The target was shikimate kinase from Actinomycetota.

Target sequence: MVAVLLTGMSGAGKSTALAALADRGVETVDTDVPGWIEVVHGEPLWREDRVRDLLDRPRDGPLVVSGTVANQGRFRDRFDAVVLLTAPLEVLLDRLEHRMTNLYGRTAAERAAVVRDTREVEPLLRAAATHVIDTTAEPETVVAALVAVLS

Starting minibinder sequence: SLVEGLSKEEKIELFYELFKNGELTSEFREEFVKNISDIDFLREFVDFLKTAEYDSEEQRKDVFLRVRRVARFHIYLTVGPDEKEKILEEL

Predicted structure:
Amino acid sequence: MVAVLLTGMSGAGKSTALAALADRGVETVDTDVPGWIEVVHGEPLWREDRVRDLLDRPRDGPLVVSGTVANQGRFRDRFDAVVLLTAPLEVLLDRLEHRMTNLYGRTAAERAAVVRDTREVEPLLRAAATHVIDTTAEPETVVAALVAVLS
Amino acid sequence: SLVEGLSKEEKIELFYELFKNGELTSEFREEFVKNISDIDFLREFVDFLKTAEYDSEEQRKDVFLRVRRVARFHIYLTVGPDEKEKILEEL
């Protein structure tokens, strides 16, 4: 049973990709929701016991876990593939602006973090990834590439 | 290597300046993560950062945040990440 980590910057398309996979009957887990994260000195980290329990659970099919946290590397050997979703920085920032949210102050902080992390963190994610998918491609192409990783 | 021939102390000062000035290019980031894979280097770098000069408390916090974040994404791919995390928690 294949387990895949889907990672990338905010705005790279993780939520959209997960929704498309879920629509195709793939088991998906978005770790950016409450219950998966503990904050340590301002840094969001996975609750490792929760992630371990998820990965240890018996399954009938593939699992896709999405997240971008520093301690994800501790679980590298638990995933059969690590997929980096990427897009040019300008595209990431444009997508964040168009998310249609009432949290404009938080959006400014999210933009600053994306700029910083694209320079300083994304290259580390890329070096650890088994697959890189540019989400400026057609949605059908992106989903097909993800389905191929699950096979 | 971009840092070949530099002493450990010279590398520490270089990385501090690059983080402080926001000039950590892809080549220097590769050198940085290579050096902090050595726990003794990470120890000395963190000790230096805690006593170094900064233009403001805001700059100090920004350097600490960025060092922790870059280092954390790297160390969890290496042997002994818990010991290195304990060092990073001092920032």
């Amino acid at each position: 049973m294949v387990a895949v980590l889907l990672t990338g910057m905010s705005g790279a398309g993780k939520s959209t990709a997960l929704a498309a996979l879920a629509d195709r009957g793939v088991e998906t887990v978005d770790t950016d929701v409450p219950g998966w994260i503990e904050v340590v000195h301002g840094e969001p980290l996975w609750r490792e016991d929760r992630v371990r329990d998820l990965l240890d659970r018996p399954r009938d099919g593939p699992l896709v876990v999405s997240g971008t946290v520093a301690n994800q590397g501790r679980f590298r050997d638990r995933f059969d593939a690590v997929v980096l979703l990427t897009a040019p920085l300008e595209v990431l920032l444009d997508r964040l602006e168009h998310r249609m949210t009432n949290l404009y102050g938080r959006t400014a902080a999210e933009r600053a973090a994306v700029v910083r992390d694209t320079r300083e963190v994304e290259p580390l994610l890329r070096a650890a990834a088994t697959h890189v998918i540019d989400t400026t491609a057609e949605p059908e192409t992106v989903v097909a590439a993800l389905v191929a990783v699950l096979s | 290597s971009l840092v070949e021939g530099l002493s450990k102390e010279e590398k520490i000062e270089l990385f501090y300046e690059l983080f402080k000035n926001g000039e950590l290019t892809s080549e220097f980031r590769e050198e940085f993560v290579k050096n902090i894979s050595d726990i003794d280097f990470l120890r000395e770098f963190v000790d230096f950062l805690k006593t170094a000069e900064y233009d403001s408390e805001e700059q100090r916090k920004d350097v600490f945040l960025r060092v922790r974040r870059v280092a954390r994404f790297h160390i969890y791919l290496t042997v002994g990440p818990d010991e290195k995390e304990k060092i990073l928690e001092e920032l």

All structures and binding outcomes described here were predicted by computation, and none was measured in an experiment.

The first mutant had glycine in place of the binder's Arg66, a helix 4 residue that lay against target Arg116 and formed a salt bridge with target Glu120. It was expected to be a much weaker binder than the starting design. Glycine made no lasting contact, and binder Arg69 stopped packing against target Asp117. Losing the arginine's reach and its pairing with Glu120 probably accounted for the drop.

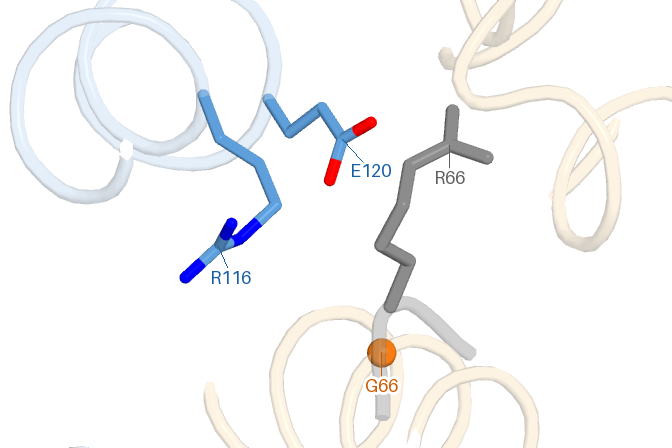
Glycine in place of binder Arg66, with the old side chain in gray, the new residue in orange, and target Arg116 and Glu120 in blue. In every panel, a dashed line is a polar contact in that particular model; the text goes by what most predictions agree on, which may be fewer bonds.

Lysine was tried in place of binder Phe73, whose ring extended from helix 4 into a largely nonpolar patch of target Thr68, Val69, Ala70, Val121 and Leu125. The substitution was predicted to be very harmful. No reliable bound arrangement emerged, probably because this patch offered nothing to offset the cost of burying a charge.

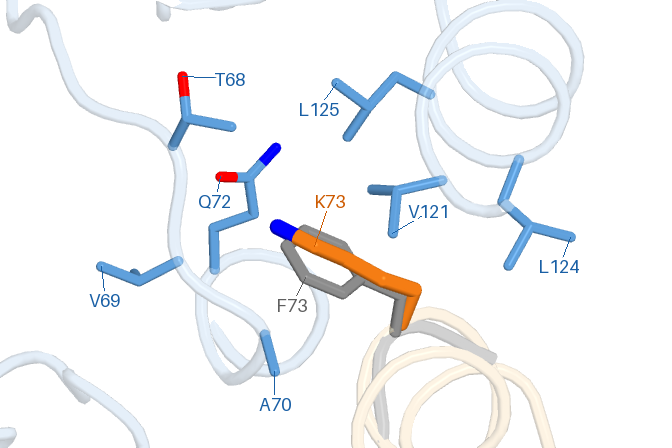
Lysine in place of binder Phe73, overlaid on the earlier pose among target Thr68, Val69, Ala70, Val121 and Leu125.

The next mutant combined isoleucine in place of Arg72, alanine in place of Phe73 and phenylalanine in place of Glu89. Beside Phe73 and its nonpolar patch, binder Arg72 had touched target Ala70, paired with Glu43 and hydrogen-bonded to the Val40 backbone. Binder Glu89, in helix 5, had rested on target His41 and made a backbone hydrogen bond to it. A much weaker binder was expected. On the target, the isoleucine reached only Ala70 and the alanine only Leu124, while the new phenylalanine met Val40, His41 and Leu45. That added packing apparently could not make up for the losses along helix 4.

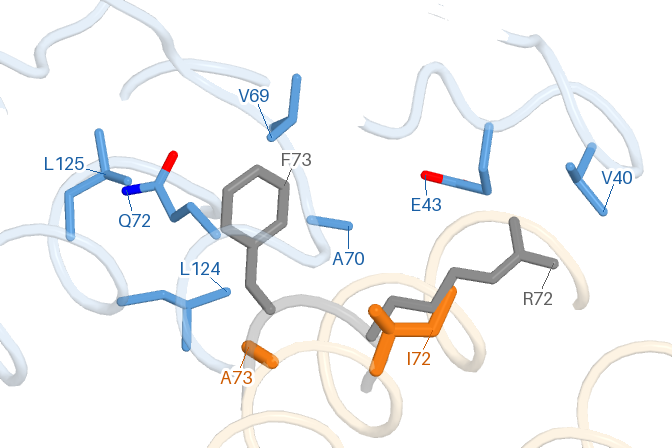
Alanine in place of binder Phe73 and isoleucine in place of Arg72, near target Val40, Glu43, Ala70 and Leu124.

Alanine in place of binder Glu89, the neighbor of target His41, was then tested alone. It was predicted to be helpful, and this mutant became the running best. Ala89 only grazed His41. Elsewhere, binder Glu23 gained a salt bridge to target Arg119, and binder Leu77 left target Ala128. The distant salt bridge may have contributed, but the local contacts did not explain the gain.

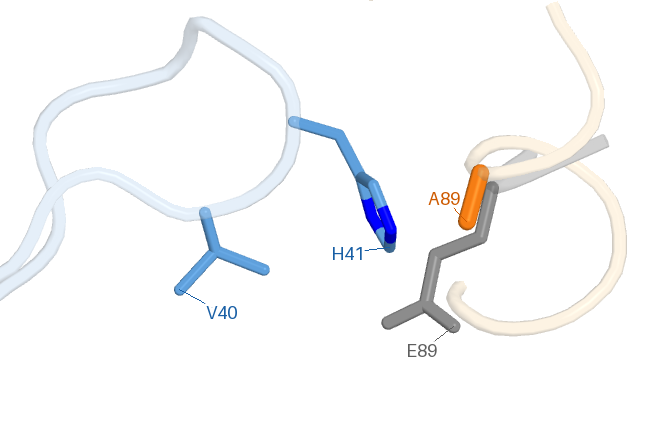
Alanine in place of binder Glu89, beside target Val40 and His41.

The running best next received glutamine in place of Arg43, glycine in place of Tyr76 and glutamate in place of Ala89. Binder Arg43, in helix 3, had no stable target contact, and Ala89 had very little. Binder Tyr76, in helix 4, had covered target Ala70, Asn71, Gly73 and Arg74, sharing a backbone hydrogen bond with the last. This mutant was expected to be a weaker binder. Gln43 stayed clear of the target, Gly76 and Glu89 only brushed it, and the binder shifted. Its Asp62 paired with target Arg116, while salt bridges to target Arg119 and Glu43 broke. Lost tyrosine packing was one plausible cause.

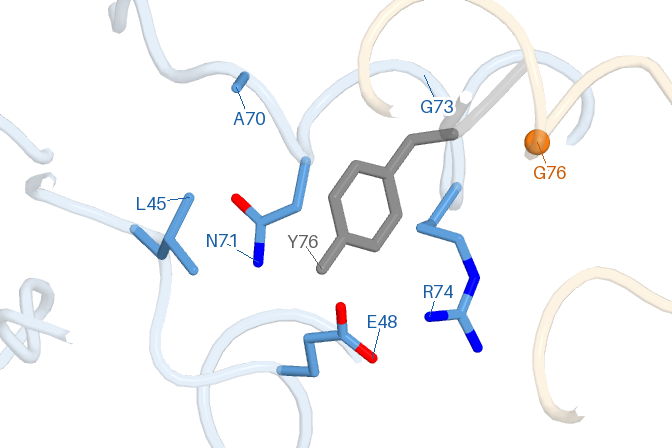
Glycine in place of binder Tyr76 in the triple mutant, with target Ala70, Asn71, Gly73 and Arg74.

Glycine in place of binder Tyr76 was also tried by itself, facing the same target stretch from Ala70 to Arg74. It was predicted to be very harmful. Glycine only skimmed target Gly73 and Arg74, and binder Arg69 and Arg72 lost their packing against target Asp117 and Glu43, respectively. In this sequence, the ring seemed to help seat helix 4.

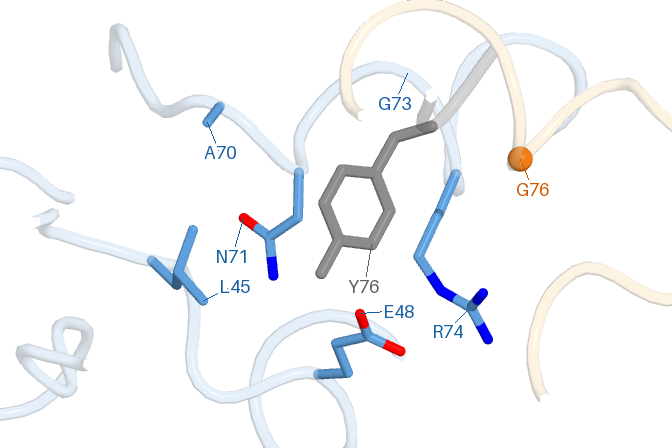
Glycine alone in place of binder Tyr76, opposite target Ala70, Asn71, Gly73 and Arg74.

Another mutant carried aspartate in place of Gly22, a binder loop residue with no persistent target contact. The substitution was predicted to be harmless but of no clear benefit, so the running best stood. Asp22 formed a salt bridge with target Arg119 as binder Glu23 lost its own, and it sat near the like charge of target Glu120. One ion pair appeared to have been traded for another.

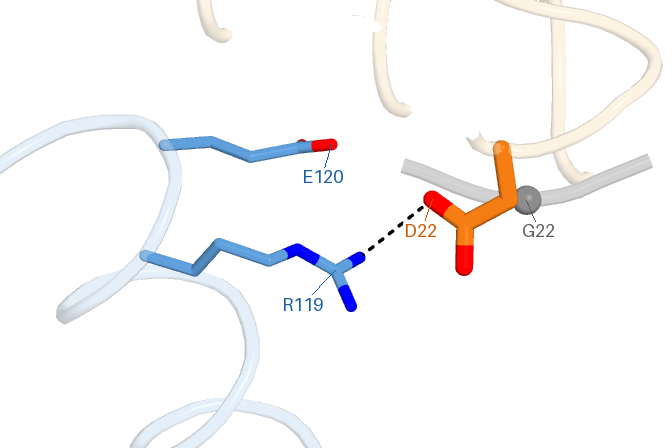
Aspartate in place of binder Gly22, near target Arg119 and Glu120.

Lysine in place of Glu23, tyrosine in place of Arg66 and alanine in place of Arg72 entered the binder together. The original residues had, respectively, paired with target Arg119, engaged target Arg116 and Glu120, and leaned on target Glu43. The result was expected to be a much weaker binder. It could not be placed on the target with confidence, perhaps because each substitution removed a charge that complemented the surface.

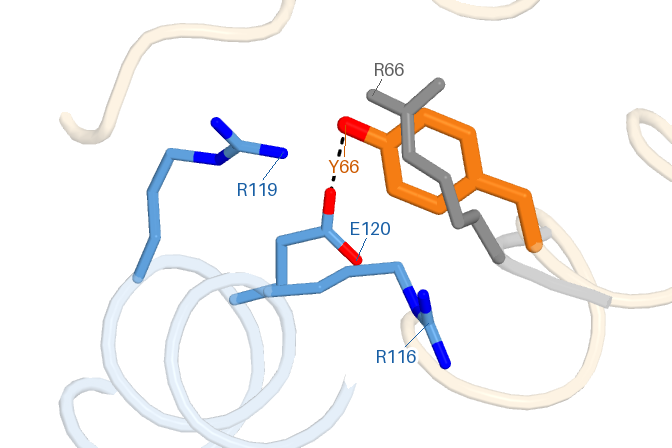
Tyrosine in place of binder Arg66, with target Arg116, Arg119 and Glu120.

The following mutant had methionine in place of Arg68, leucine in place of Arg69 and tryptophan in place of Pro81. In binder helix 4, Arg68 had grazed target His41, while Arg69 had formed salt bridges with target Glu43 and Asp117 and touched Val121. Binder Pro81, in helix 5, had just reached target Arg74. The combination was predicted to be very harmful. Met68 held no contact, Leu69 lay against target Arg116 and Glu120, and Trp81 against target Arg74. Nonpolar packing was probably a poor exchange for the salt bridges, although no substitution was isolated.

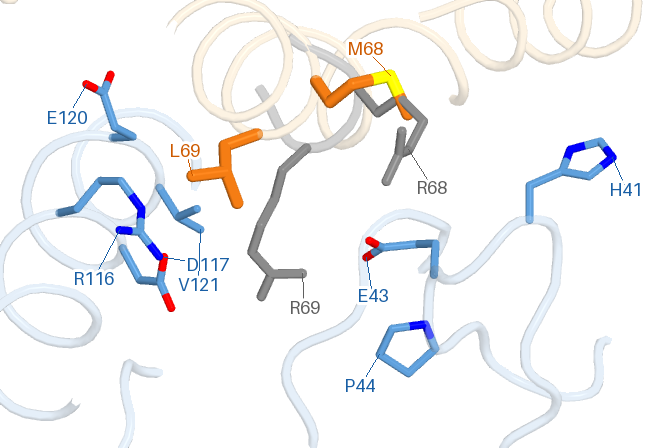
Leucine in place of binder Arg69 and methionine in place of Arg68, near target His41, Glu43, Arg116, Asp117 and Glu120.

Leucine went in place of binder Glu30, a helix 2 residue without a consistent target contact. This mutant was expected to be a far weaker binder. Leucine found no partner either, although binder Glu23 lost its salt bridge to target Arg119 and binder Leu77 left target Gly73. The contacts gave no clear reason for so large an effect.

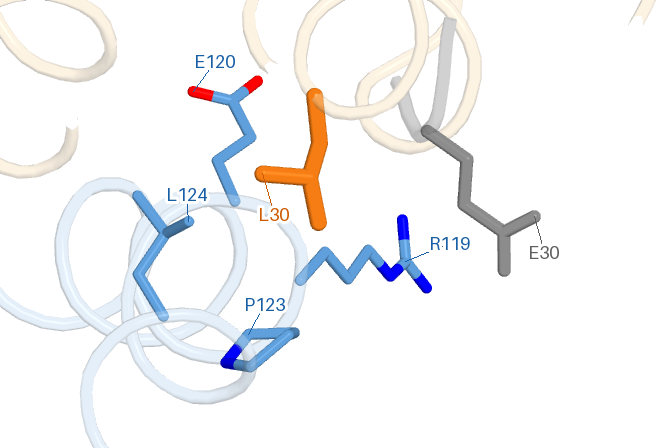
Leucine in place of binder Glu30, with the old binder overlaid on the new pose near target Arg119, Glu120, Pro123 and Leu124.

Binder helix 4 then took alanine in place of Arg66, valine in place of Phe73 and glutamine in place of Tyr76. On the target, these positions had engaged Arg116 and Glu120, the nonpolar patch, and the stretch from Ala70 to Arg74. Together the substitutions were predicted to be very harmful. No dependable complex was modelled, plausibly because much of the helix's contact surface had gone at once.

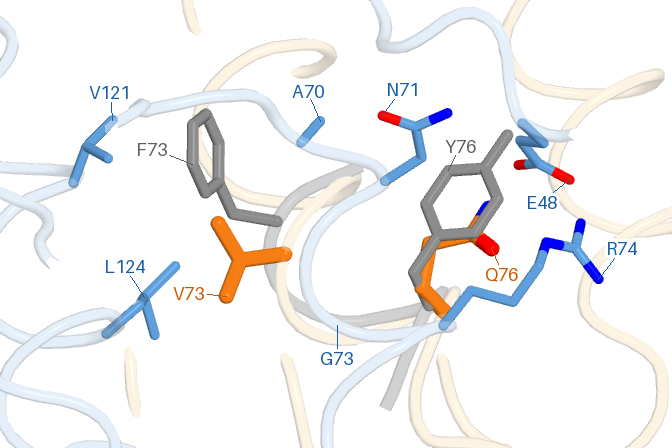
Valine in place of binder Phe73 and glutamine in place of Tyr76, overlaid on the earlier pose near target Ala70, Gly73, Arg74 and Val121.

A further mutant had leucine in place of Glu23, aspartate in place of Tyr76 and glutamine in place of Asp82. Binder Glu23 had paired with target Arg119, and binder Asp82, in helix 5, with target Arg74, on which Tyr76 also rested. A much weaker binder was expected. Its position on the target was uncertain, and the combined loss of salt bridges and aromatic packing was a likely cause.

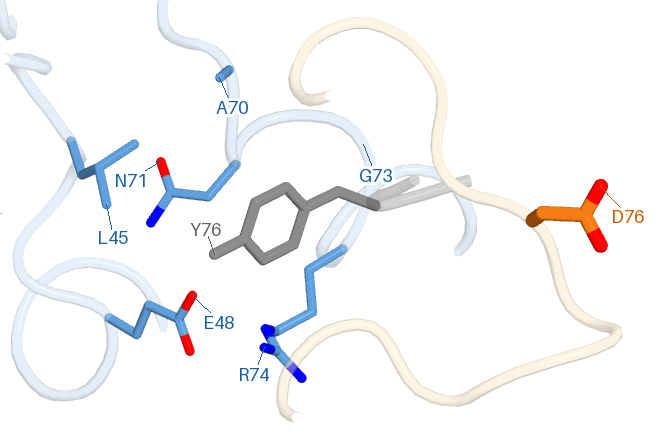
Aspartate in place of binder Tyr76, overlaid on the earlier pose beside target Ala70, Asn71, Gly73 and Arg74.

Next came aspartate in place of Gly22, serine in place of Arg29 and glycine in place of Tyr76. Binder Gly22 had lacked a partner, and Tyr76 had lain along the target stretch ending at Arg74. Binder Arg29, in helix 2, had touched target Pro123 and Leu124 and hydrogen-bonded to the Arg119 backbone. This mutant was expected to be a stronger binder and became the running best, keeping Ala89.

Asp22 now formed salt bridges with target Arg116 and Arg119, Ser29 hydrogen-bonded to the backbone of target Glu120, and binder Leu24 and Ser26 gained hydrogen bonds to target Arg119. Gly76 made little contact, binder Glu23 lost its salt bridge, and binder Arg69 lost some packing. The smaller serine may have let the loop settle closer, offsetting the missing tyrosine. Neither of the other substitutions had helped alone, but serine was never tested separately, so the gain belonged to the combination.

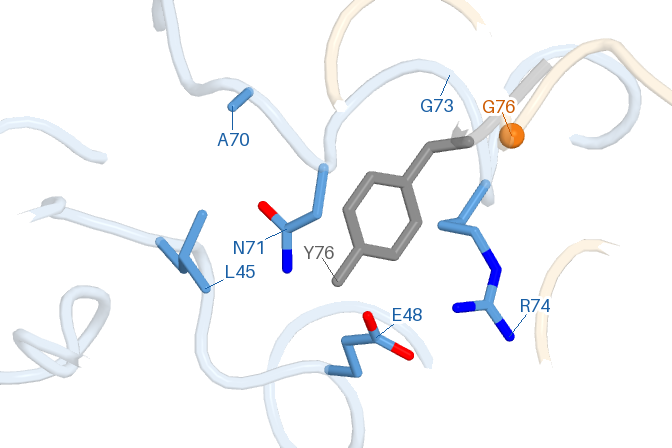
Glycine in place of binder Tyr76 in this combination, facing target Ala70, Asn71, Gly73 and Arg74.

On that background, lysine was put in place of binder Arg66, which still lay against target Arg116 and paired with Glu120, with target Arg119 nearby. The substitution was predicted to be very harmful. No trustworthy pose was obtained even though the charge was preserved, suggesting that the site depended on arginine's longer reach or the hydrogen-bonding geometry of its flat guanidinium group.

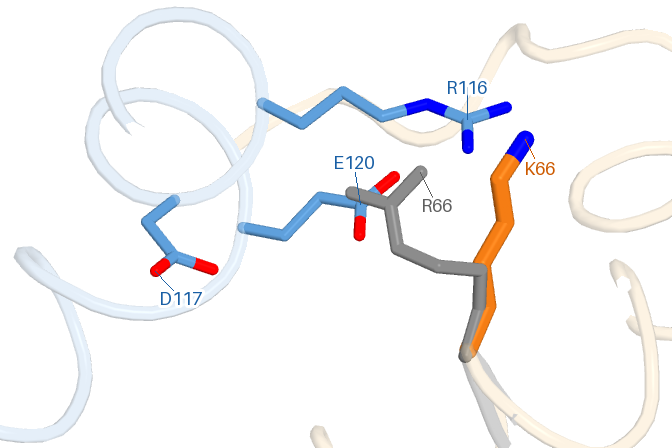
Lysine in place of binder Arg66, overlaid on the earlier pose with target Arg116, Asp117 and Glu120.

Arginine was tried in place of binder Leu65, a helix 4 residue resting on target Gly42. It was predicted to be helpful and was carried into the running best. Arg65 itself only approached the like charge of target Arg116, which did not explain the improvement. The benefit may have been indirect: binder Asp22 gained packing against target Arg116 and binder Phe73 against target Leu124, although binder Arg68 lost a hydrogen bond to target His41.

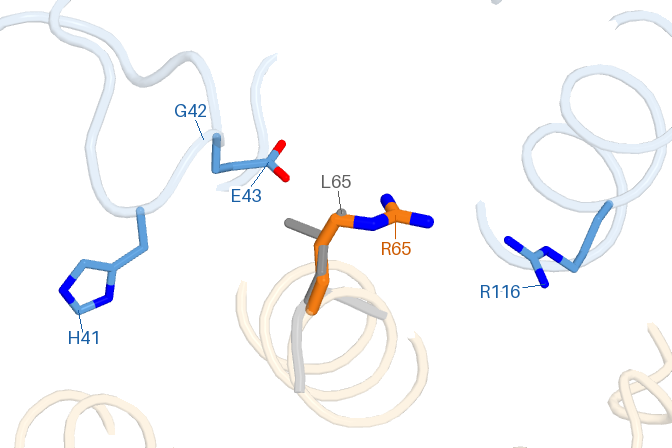
Arginine in place of binder Leu65, near target His41, Gly42, Glu43 and Arg116.

Methionine was then put in place of binder Arg66, the partner of target Arg116 and Glu120. This mutant was expected to be a much weaker binder than the running best. Methionine still touched Arg116 but could not form the salt bridge. Binder Asp22 also lost its packing against Arg116, and binder Pro81 its hydrogen bond to target Arg74. A long side chain without the guanidinium was apparently insufficient.

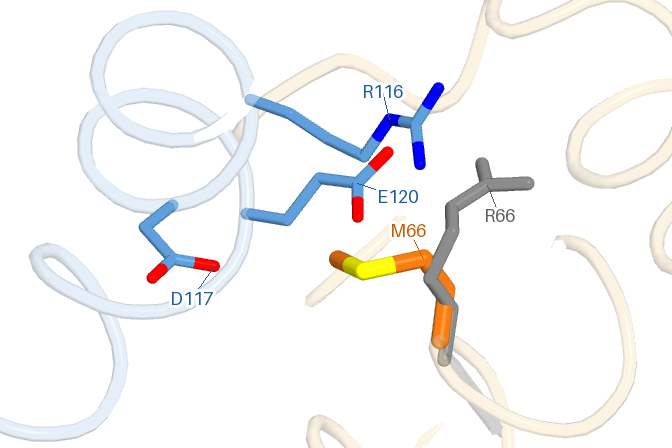
Methionine in place of binder Arg66, beside target Arg116, Asp117 and Glu120.

The best design overall had aspartate in place of Gly22, serine in place of Arg29, arginine in place of Leu65, glycine in place of Tyr76 and alanine in place of Glu89. It was expected to be a much stronger binder than the starting design, and its interface was modelled with confidence.

Final sequence: SLVEGLSKEEKIELFYELFKNDELTSEFSEEFVKNISDIDFLREFVDFLKTAEYDSEEQRKDVFRRVRRVARFHIGLTVGPDEKEKILAEL

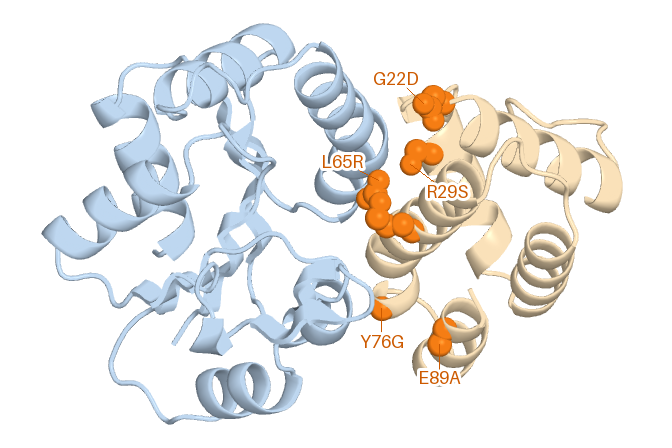
The whole final complex, with the target in pale blue, the binder in pale orange and the side chains that differ from the start as orange spheres.

The predictions favored a binder anchored through helix 4, with arginine at position 66 to pair with target Glu120 and phenylalanine at 73 to cover the nonpolar patch around target Val69, Val121 and Leu125. They also appeared to favor binder Arg69 against target Glu43 and Asp117, and binder Asp82 against target Arg74, although those positions were only changed in combinations. Along the target helix bearing Arg116, Arg119 and Glu120, they preferred an acidic binder residue at 22 together with a small polar one at 29, supported by backbone hydrogen bonds. Binder Ala89 and Arg65 were each favored for reasons their own contacts left unclear.

The predictions argued against giving up binder Arg66, even for lysine or methionine, and against lysine at 73 or leucine at 30. Removing binder Tyr76 was disfavored except alongside Asp22 and Ser29, where the binder had gained a closer modelled hold elsewhere.